The target was a polymerase nucleotidyl transferase domain-containing protein from Actinomycetes, or possibly one domain of it.

Target sequence: MERDTRTPSDEMLERVLRAADYRPSLPLADFASQISALAAKRGIERVRVFGSIVRGEDHFDSDIDLLVSPRPHVDLLDLALFAEEVRVMTGFPVDVVADTSDAPRVIDAAREAVGL

Starting nanobody, numbered sequentially along the chain: QVQLVESGGGLVQAGGSLRLSCAASGFTSSLDFMAWYRQAPGKQRELVAAIFFTGFLVYADFVKGRFTISRGNAKNTVYLQMNSLSVEDTAVYYCATRDLDQTASDPPYWGQGTQVTVSS

Co-folded model of the target and the binder:
């Protein structure tokens, strides 16, 4: 198979996806049950979405912002694994925030977060 | 019998370097990750670095580019190259792993640890 004559280049593919308004809310919706199953494997009891996706403002360059409810003893490595698995599945960068903190960002996220 | 064996710790002057090794044996399936944690006296154990089955790397913020995790040629072997060491890096360093069949509800396997002591 000739490498570049049968598939678009990465640059061309990016332009097509951007023009088509491909954005994180699309694969997030398509993979919602699979993402919930991944969360359970990583000790996460609840996954919520916040940020641009909830506000209907996501676009091709947007991240997936997830607020998660980890069980006791879930550490940063488990959260990092979950984030990477969702990134691989959806194709978008993922930011995972645990709801166990009183940080202002966590409080603000919880106010707008919607169940996956 | 599943075993994790760390080596390479010791006494080093501030600004110096050490290379830690971890070899995992006795596993029947592929490993999900291999990771380094550390625990200083009176502190909680904390993640230092990890490498996933896929090759994805994670580093704690305090590493700040000074440490590098890598795989060795031998199966289920990882290294932690530690450069620009400071007194704050003094701790027992532990290797940890989980196989692909485990979940976060299963405790990870831990090595016995190797002492790293950084003198000023």
């Amino acid at each position: 198979m000739e490498r570049d004559t049968r598939t678009p280049s990465d640059e061309m593919l990016e332009r097509v996806l951007r023009a088509a308004d491909y954005r994180p809310s699309l694969p997030l919706a398509d993979f919602a049950s699979q993402i919930s199953a991944l969360a359970a494997k990583r000790g996460i009891e609840r996954v919520r979405v916040f940020g641009s996706i909830v506000r209907g403002e996501d676009h091709f360059d947007s991240d997936i912002d997830l607020l998660v409810s980890p069980r006791p003893h879930v550490d940063l490595l488990d959260l990092a694994l979950f984030a990477e698995e969702v990134r691989v599945m959806t194709g978008f960068p993922v930011d995972v925030v645990a709801d166990t903190s009183d940080a202002p960002r966590v409080i603000d996220a919880a106010r707008e977060a919607v169940g996956l | 019998q599943v075993q994790l064996v760390e080596s390479g710790g010791g006494l080093v002057q501030a600004g110096g370097s050490l290379r830690l090794s971890c070899a995992a044996s006795g596993f029947t399936s592929s490993l999900d990750f291999m990771a380094w944690y550390r625990q200083a006296p009176g502190k909680q154990r904390e993640l230092v670095a990890a490498i996933f089955f896929t090759g994805f790397l994670v580093y704690a913020d305090f590493v700040k580019g000074r440490f590098t995790i890598s795989r060795g040629n031998a199966k289920n072997t990882v290294y932690l190259q530690m450069n620009s060491l400071s007194v704050e890096d003094t701790a027992v360093y532990y290797c940890a792993t989980r196989d692909l069949d485990q979940t976060a509800s299963d405790p990870p396997y831990w090595g016995q640890g190797t002492q790293v002591t950084v003198s000023s």

All structures and effects on binding described here came from computational prediction, and none was measured.

## Val58 to Ala

The first mutant replaced Val58, in CDR2 of the nanobody, with Ala, and predicted affinity decreased. Neither the starting design nor the mutant could be placed on the target with confidence, so no contact explained the difference. The starting design was kept.

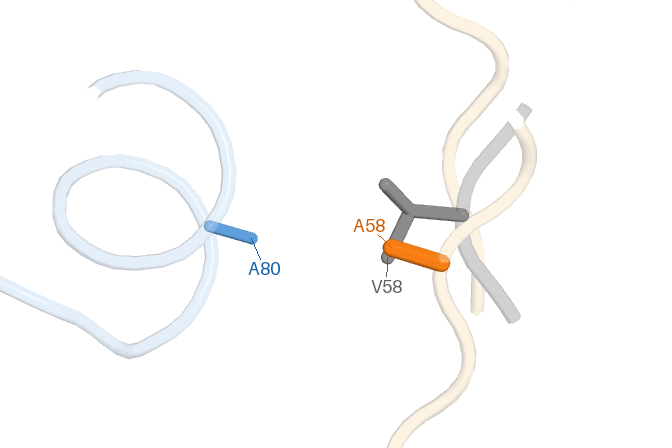
Val58 to Ala is shown with target Ala80, with the old side chain in gray, the new one in orange and the target residue in blue. In every panel, a dashed line is a polar contact in that particular model; only those that persist from model to model count as bonds in the text.

## Ser105 to Asp

Changing Ser105 to Asp in CDR3 improved predicted binding. The nanobody now adopted a well-defined position, in which Asp105 formed a salt bridge with Arg71 in a loop of the target. A carboxylate complements the positive charge of arginine as a neutral hydroxyl cannot, and this pairing probably helped to settle the complex. The mutant became the best design so far.

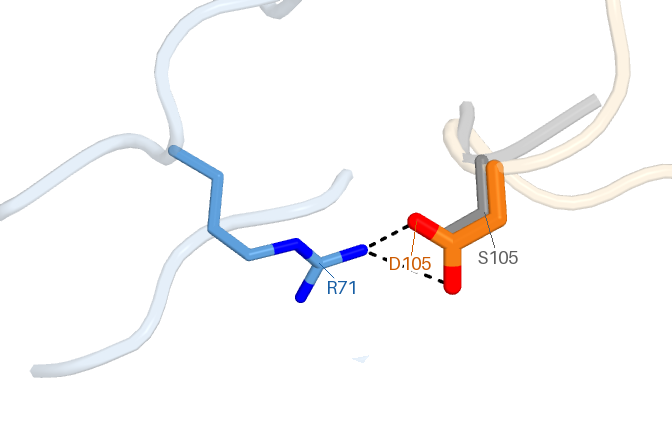
Ser105 to Asp, with target Arg71.

## Thr103 to Asp

The substitution of Thr103 to Asp, in the same loop, was computed to be unfavorable. Threonine had rested against target Lys41, whereas aspartate found no stable partner, although binder Ala104 now leaned on that lysine. An opposite charge nearby thus did not guarantee a salt bridge. Much of a lysine side chain is hydrocarbon, which may have suited threonine better, and Thr103 was retained.

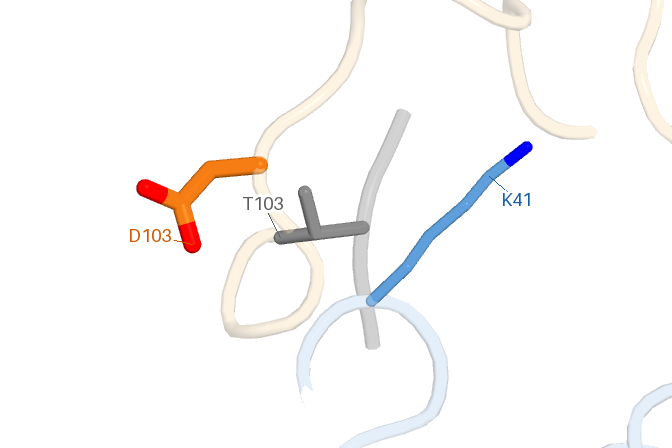
Thr103 to Asp, with target Lys41.

## Thr54 to Ser

Predicted affinity was lower for Thr54 to Ser, in CDR2, than for the best design so far. Threonine had both hydrogen-bonded to target Glu84 and packed against it. Serine maintained neither interaction despite keeping a hydroxyl, and the neighboring binder residue Phe53 lost contact with target Leu81 and Glu85. The methyl branch of threonine may have oriented the hydroxyl and steadied this part of the loop. The substitution was dropped.

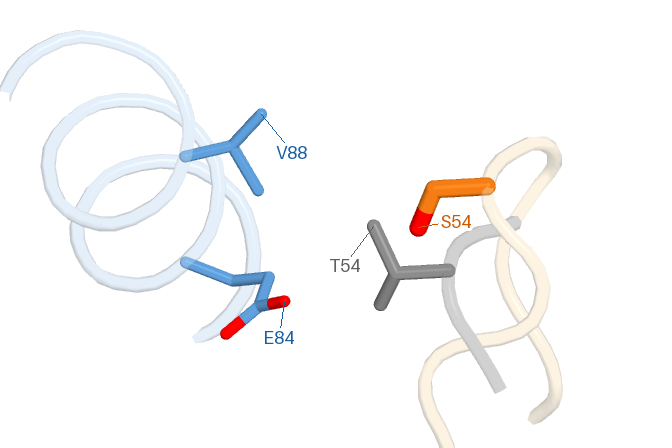
Thr54 to Ser, with target Glu84 and Val88.

## Leu100 to Ser

When Leu100 in CDR3 was changed to Ser, predicted affinity increased. Both residues made a hydrogen bond to target Lys41 through their backbone, so the contacts did not account for the gain. One possibility is that a hydrophobic side chain with no target surface to cover was a liability here. Ser100 was carried forward together with Asp105.

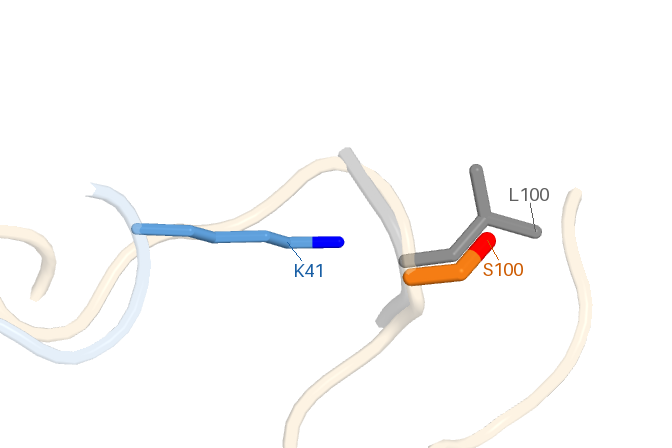
Leu100 to Ser, with target Lys41.

## Ala104 to Pro

Ala104 to Pro, also in CDR3, reduced predicted binding. Alanine had lain against target Arg42 and shared a main-chain hydrogen bond with the backbone of Lys41. Proline still touched Arg42 and also reached target Val74 and Asp78, but the hydrogen bond was gone. Proline lacks an amide hydrogen and restricts backbone geometry, and its added packing apparently did not repay that loss. Alanine stayed.

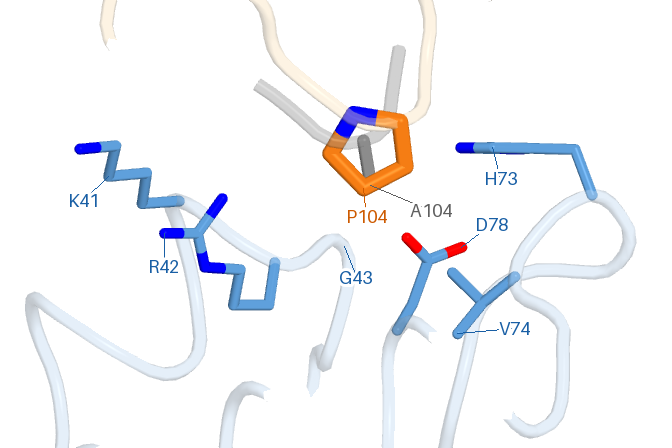
Ala104 to Pro, with target residues including Lys41, Arg42, Val74 and Asp78.

## Ala50 to Phe

Predicted affinity fell sharply on changing Ala50 to Phe in CDR2. The alanine methyl group had been in contact with target Leu77, and with phenylalanine the complex no longer had a reliable predicted arrangement. Where so small a residue already reached the target, there was probably no room for an aromatic ring, however well it matched leucine in hydrophobicity. The mutant was set aside.

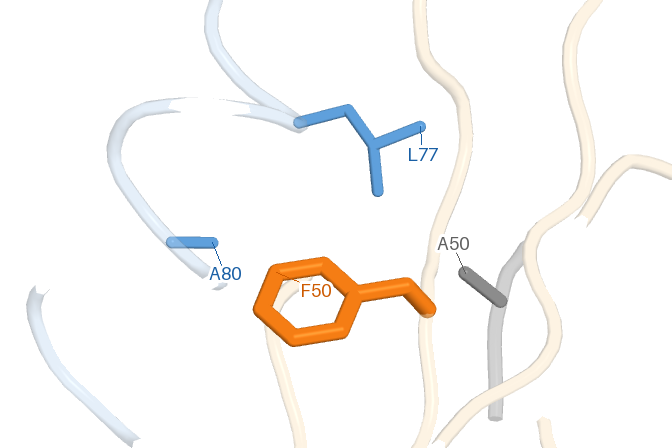
Ala50 to Phe, with target Leu77 and Ala80.

## Gly55 to Tyr

The CDR2 substitution Gly55 to Tyr was computed to be strongly unfavorable. Glycine had made no lasting contact with the target, yet its replacement left the placement of the whole nanobody uncertain, so the loss of a direct interaction was not the explanation. Glycine permits backbone angles that are costly for other residues, and the loop may have needed that freedom or lacked space for tyrosine. Gly55 was kept.

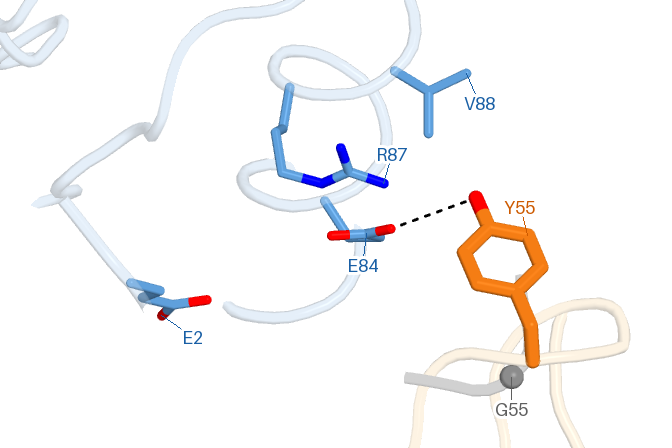
Gly55 to Tyr, with target Glu2, Glu84, Arg87 and Val88.

## Phe52 to Leu

With Phe52 changed to Leu in CDR2, predicted affinity was higher. Phenylalanine had spanned Leu77, Ala80, Leu81 and Glu84 on a helix of the target, whereas leucine touched only Ala80 and Glu84. Elsewhere, however, binder Leu47 and Val58 came into contact with target Leu76. The smaller side chain may have let the adjoining face of the nanobody sit closer to the helix. This mutant, which also carried Ser100 and Asp105, became the best design so far.

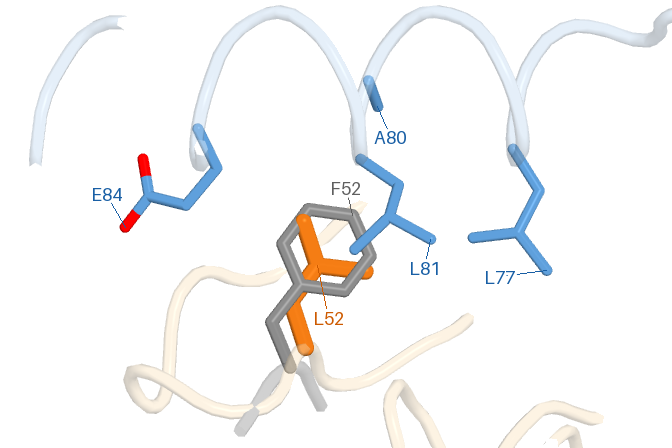
Phe52 to Leu, with target Leu77, Ala80, Leu81 and Glu84.

## Phe53 to Ile

At the next position, Phe53 to Ile lowered predicted affinity. The ring had covered target Leu81, Glu84, Glu85 and Val88, and isoleucine held on to none of them. New contacts, from binder Leu52 to target Leu81 and from binder Asp105 to target His73, did not make up the difference. Hydrophobicity alone seemed insufficient, probably because the shorter, branched side chain lacked the reach and flat face of a ring. Phe53 remained.

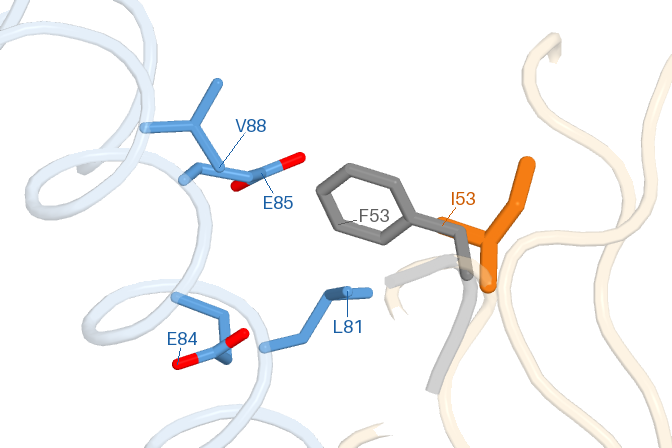
Phe53 to Ile, with target Leu81, Glu84, Glu85 and Val88.

## Arg98 to Asn

Predicted binding was essentially unchanged by Arg98 to Asn in CDR3. Arginine had formed a salt bridge with target Asp78, while asparagine made no persistent contact. The attraction within an ion pair can be largely offset by the cost of stripping water from both charges, which may be why this one appeared dispensable. With no gain from the change, Arg98 was retained.

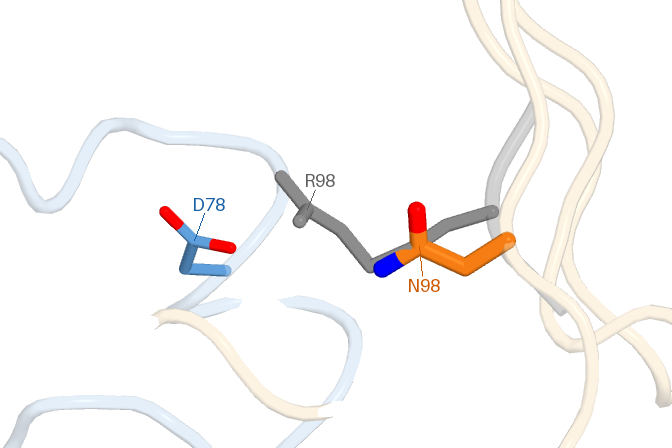
Arg98 to Asn, with target Asp78.

## Gln102 to Met

Exchanging Gln102 for Met in CDR3 left predicted affinity about the same. Each side chain only grazed target Lys41 and Arg42. A residue so lightly engaged presumably had little to gain from becoming more hydrophobic, and the best design so far kept its glutamine.

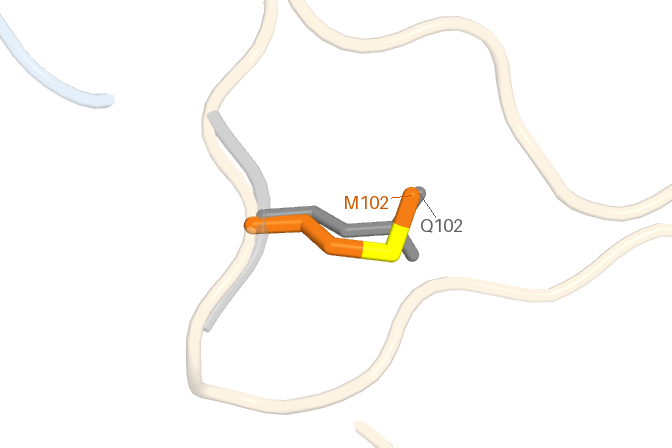
Gln102 to Met, with no target residue near enough to be drawn.

## Asp32 to Trp

In CDR1, Asp32 to Trp decreased predicted affinity. Aspartate had occupied a mixed environment on the target, forming a salt bridge with Arg42 and touching Leu81 while lying near the like charge of Glu85. Tryptophan packed against Arg42 and Leu81 without the salt bridge, and the backbone hydrogen bond from binder Ser100 to target Lys41 was lost as well. That indirect loss suggested that the bulky indole disturbed the seating of CDR3. The substitution was not adopted.

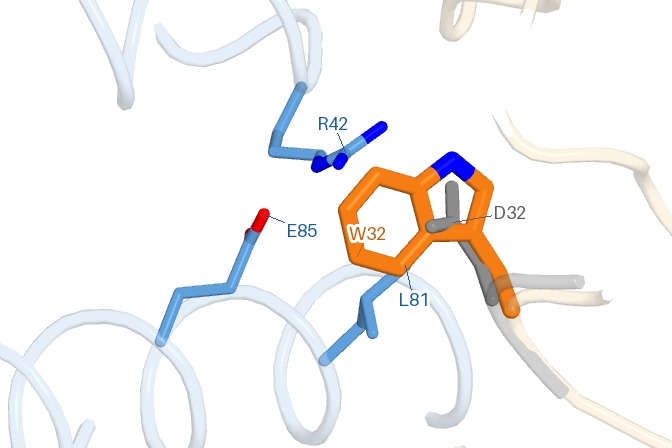
Asp32 to Trp, with target Arg42, Leu81 and Glu85.

## Asp32 to Ser

At the same position, Asp32 to Ser was computed to be roughly neutral. Serine kept the contact with target Leu81 but gave up both the salt bridge to Arg42 and the like-charge approach to Glu85. Binder Phe33 now also touched Leu81, and the backbone of binder Gln102 hydrogen-bonded to Arg42. These gains and losses may have cancelled, which pointed to bulk more than lost charge as the difficulty with tryptophan. Asp32 stayed in place.

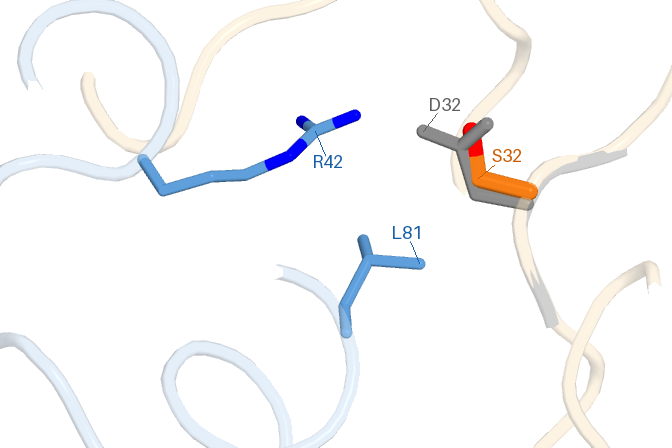
Asp32 to Ser, with target Arg42 and Leu81.

## Thr54 to Gly

Thr54 to Gly in CDR2 greatly reduced predicted binding. The hydrogen bond and packing with target Glu84 disappeared, and the effects spread across the interface. Binder Tyr37 no longer rested on target Leu77, and binder Asp32 drew away from target Leu81 and Glu85, although binder Phe33 and Leu52 gained contact with Leu81. Taken with the serine mutant, this suggested that threonine both engaged Glu84 and restrained the loop, which flexible glycine would do least well. Thr54 was kept.

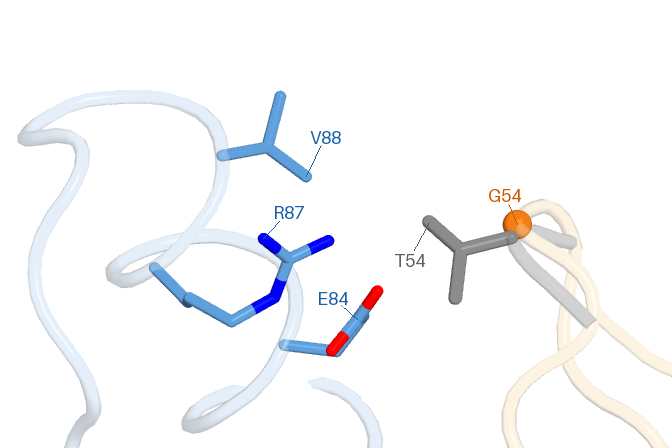
Thr54 to Gly, with target Glu84, Arg87 and Val88.

## Ser100 to Gly

Ser100 to Gly in CDR3 made no appreciable difference to predicted affinity. The hydrogen bond to target Lys41 survived, as it required only the main chain. The earlier advantage of serine therefore seemed to come from removing leucine more than from adding a hydroxyl. Serine remained in the best design so far.

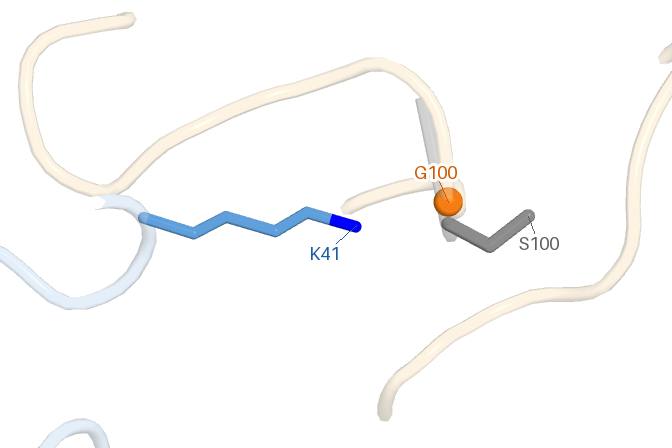
Ser100 to Gly, with target Lys41.

## Asp32 to Gln

After the substitution of Asp32 to Gln, predicted binding was much as before. Glutamine replaced the salt bridge to target Arg42 with a hydrogen bond, still touched Leu81 and placed no negative charge near Glu85. A weaker attraction was plausibly balanced by relief from repulsion. The change was not carried forward.

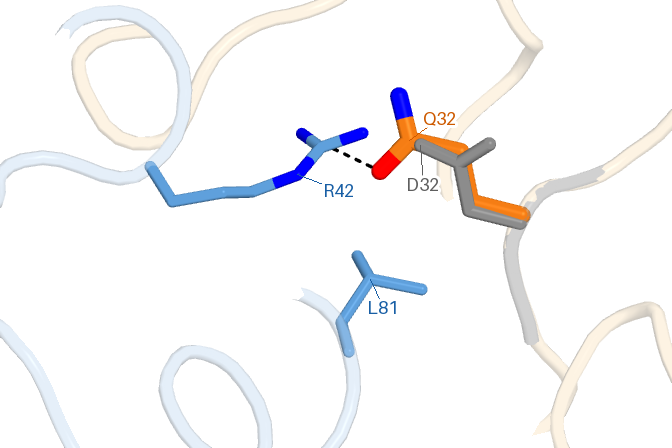
Asp32 to Gln, with target Arg42 and Leu81.

## Phe53 to Tyr

The CDR2 mutant Phe53 to Tyr had about the same predicted affinity as the best design so far. Tyrosine kept contact with target Leu81 and Glu85, though not with Glu84 or Val88. Binder Asp105 gained a hydrogen bond to target His73, and binder Asp32 was no longer close to Glu85. The contrast with isoleucine suggested that an aromatic ring was what mattered at this position. Phenylalanine was retained.

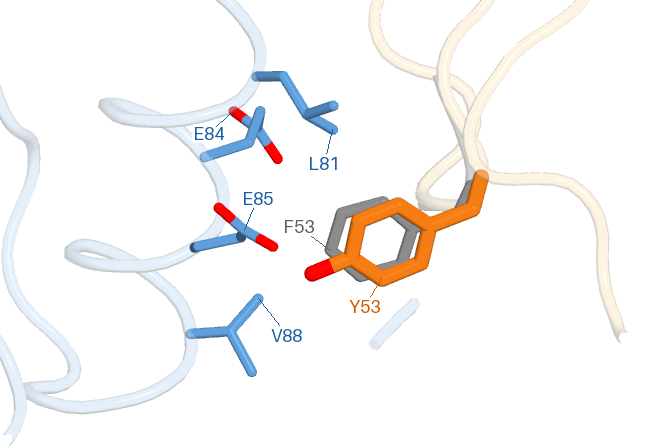
Phe53 to Tyr, with target Leu81, Glu84, Glu85 and Val88.

## The resulting design and the preferences of the target

The best design overall combined Phe52 to Leu, Leu100 to Ser and Ser105 to Asp. Its predicted affinity was far higher than that of the starting nanobody, and its interface was modelled with confidence.

Final sequence: QVQLVESGGGLVQAGGSLRLSCAASGFTSSLDFMAWYRQAPGKQRELVAAILFTGFLVYADFVKGRFTISRGNAKNTVYLQMNSLSVEDTAVYYCATRDSDQTADDPPYWGQGTQVTVSS

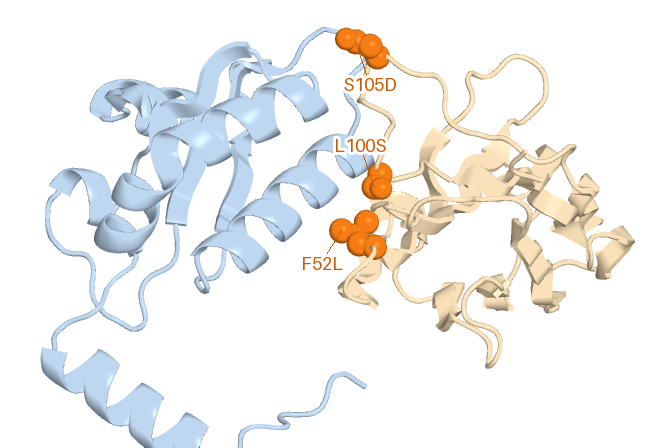
The whole final complex is shown with the target in pale blue, the binder in pale orange and the side chains that differ from the start as orange spheres.

The predictions favored a binder that covered the helical target surface from Leu76 to Val88 with closely fitted, mostly hydrophobic side chains. Binder Phe33, Tyr37, Leu47 and Ala50 gathered around target Leu77, Tyr37 also hydrogen-bonded to target Asp75, and Leu47 and Val58 met target Leu76. Farther along, binder Leu52, Phe53, Thr54 and Phe56 converged on target Glu84. Among the variants compared, the preferred CDR2 had a small residue at position 50, leucine over phenylalanine at 52, an aromatic ring at 53, threonine at 54 and glycine at 55.

Toward the basic target residues Lys41, Arg42 and Arg71, the predictions favored aspartate at binder position 105 to pair with Arg71, threonine at 103, and small residues at 100 and 104 whose backbones could hydrogen-bond to Lys41. Binder positions 32, 98 and 102 were more permissive, and the salt bridges from 32 and 98 could be given up at little predicted cost. The changes most strongly disfavored were large aromatic residues at 50 or 55 and removal of the side chain at 54. The predictions also counted against tryptophan at 32, isoleucine at 53, serine at 54, alanine at 58, aspartate at 103 and proline at 104.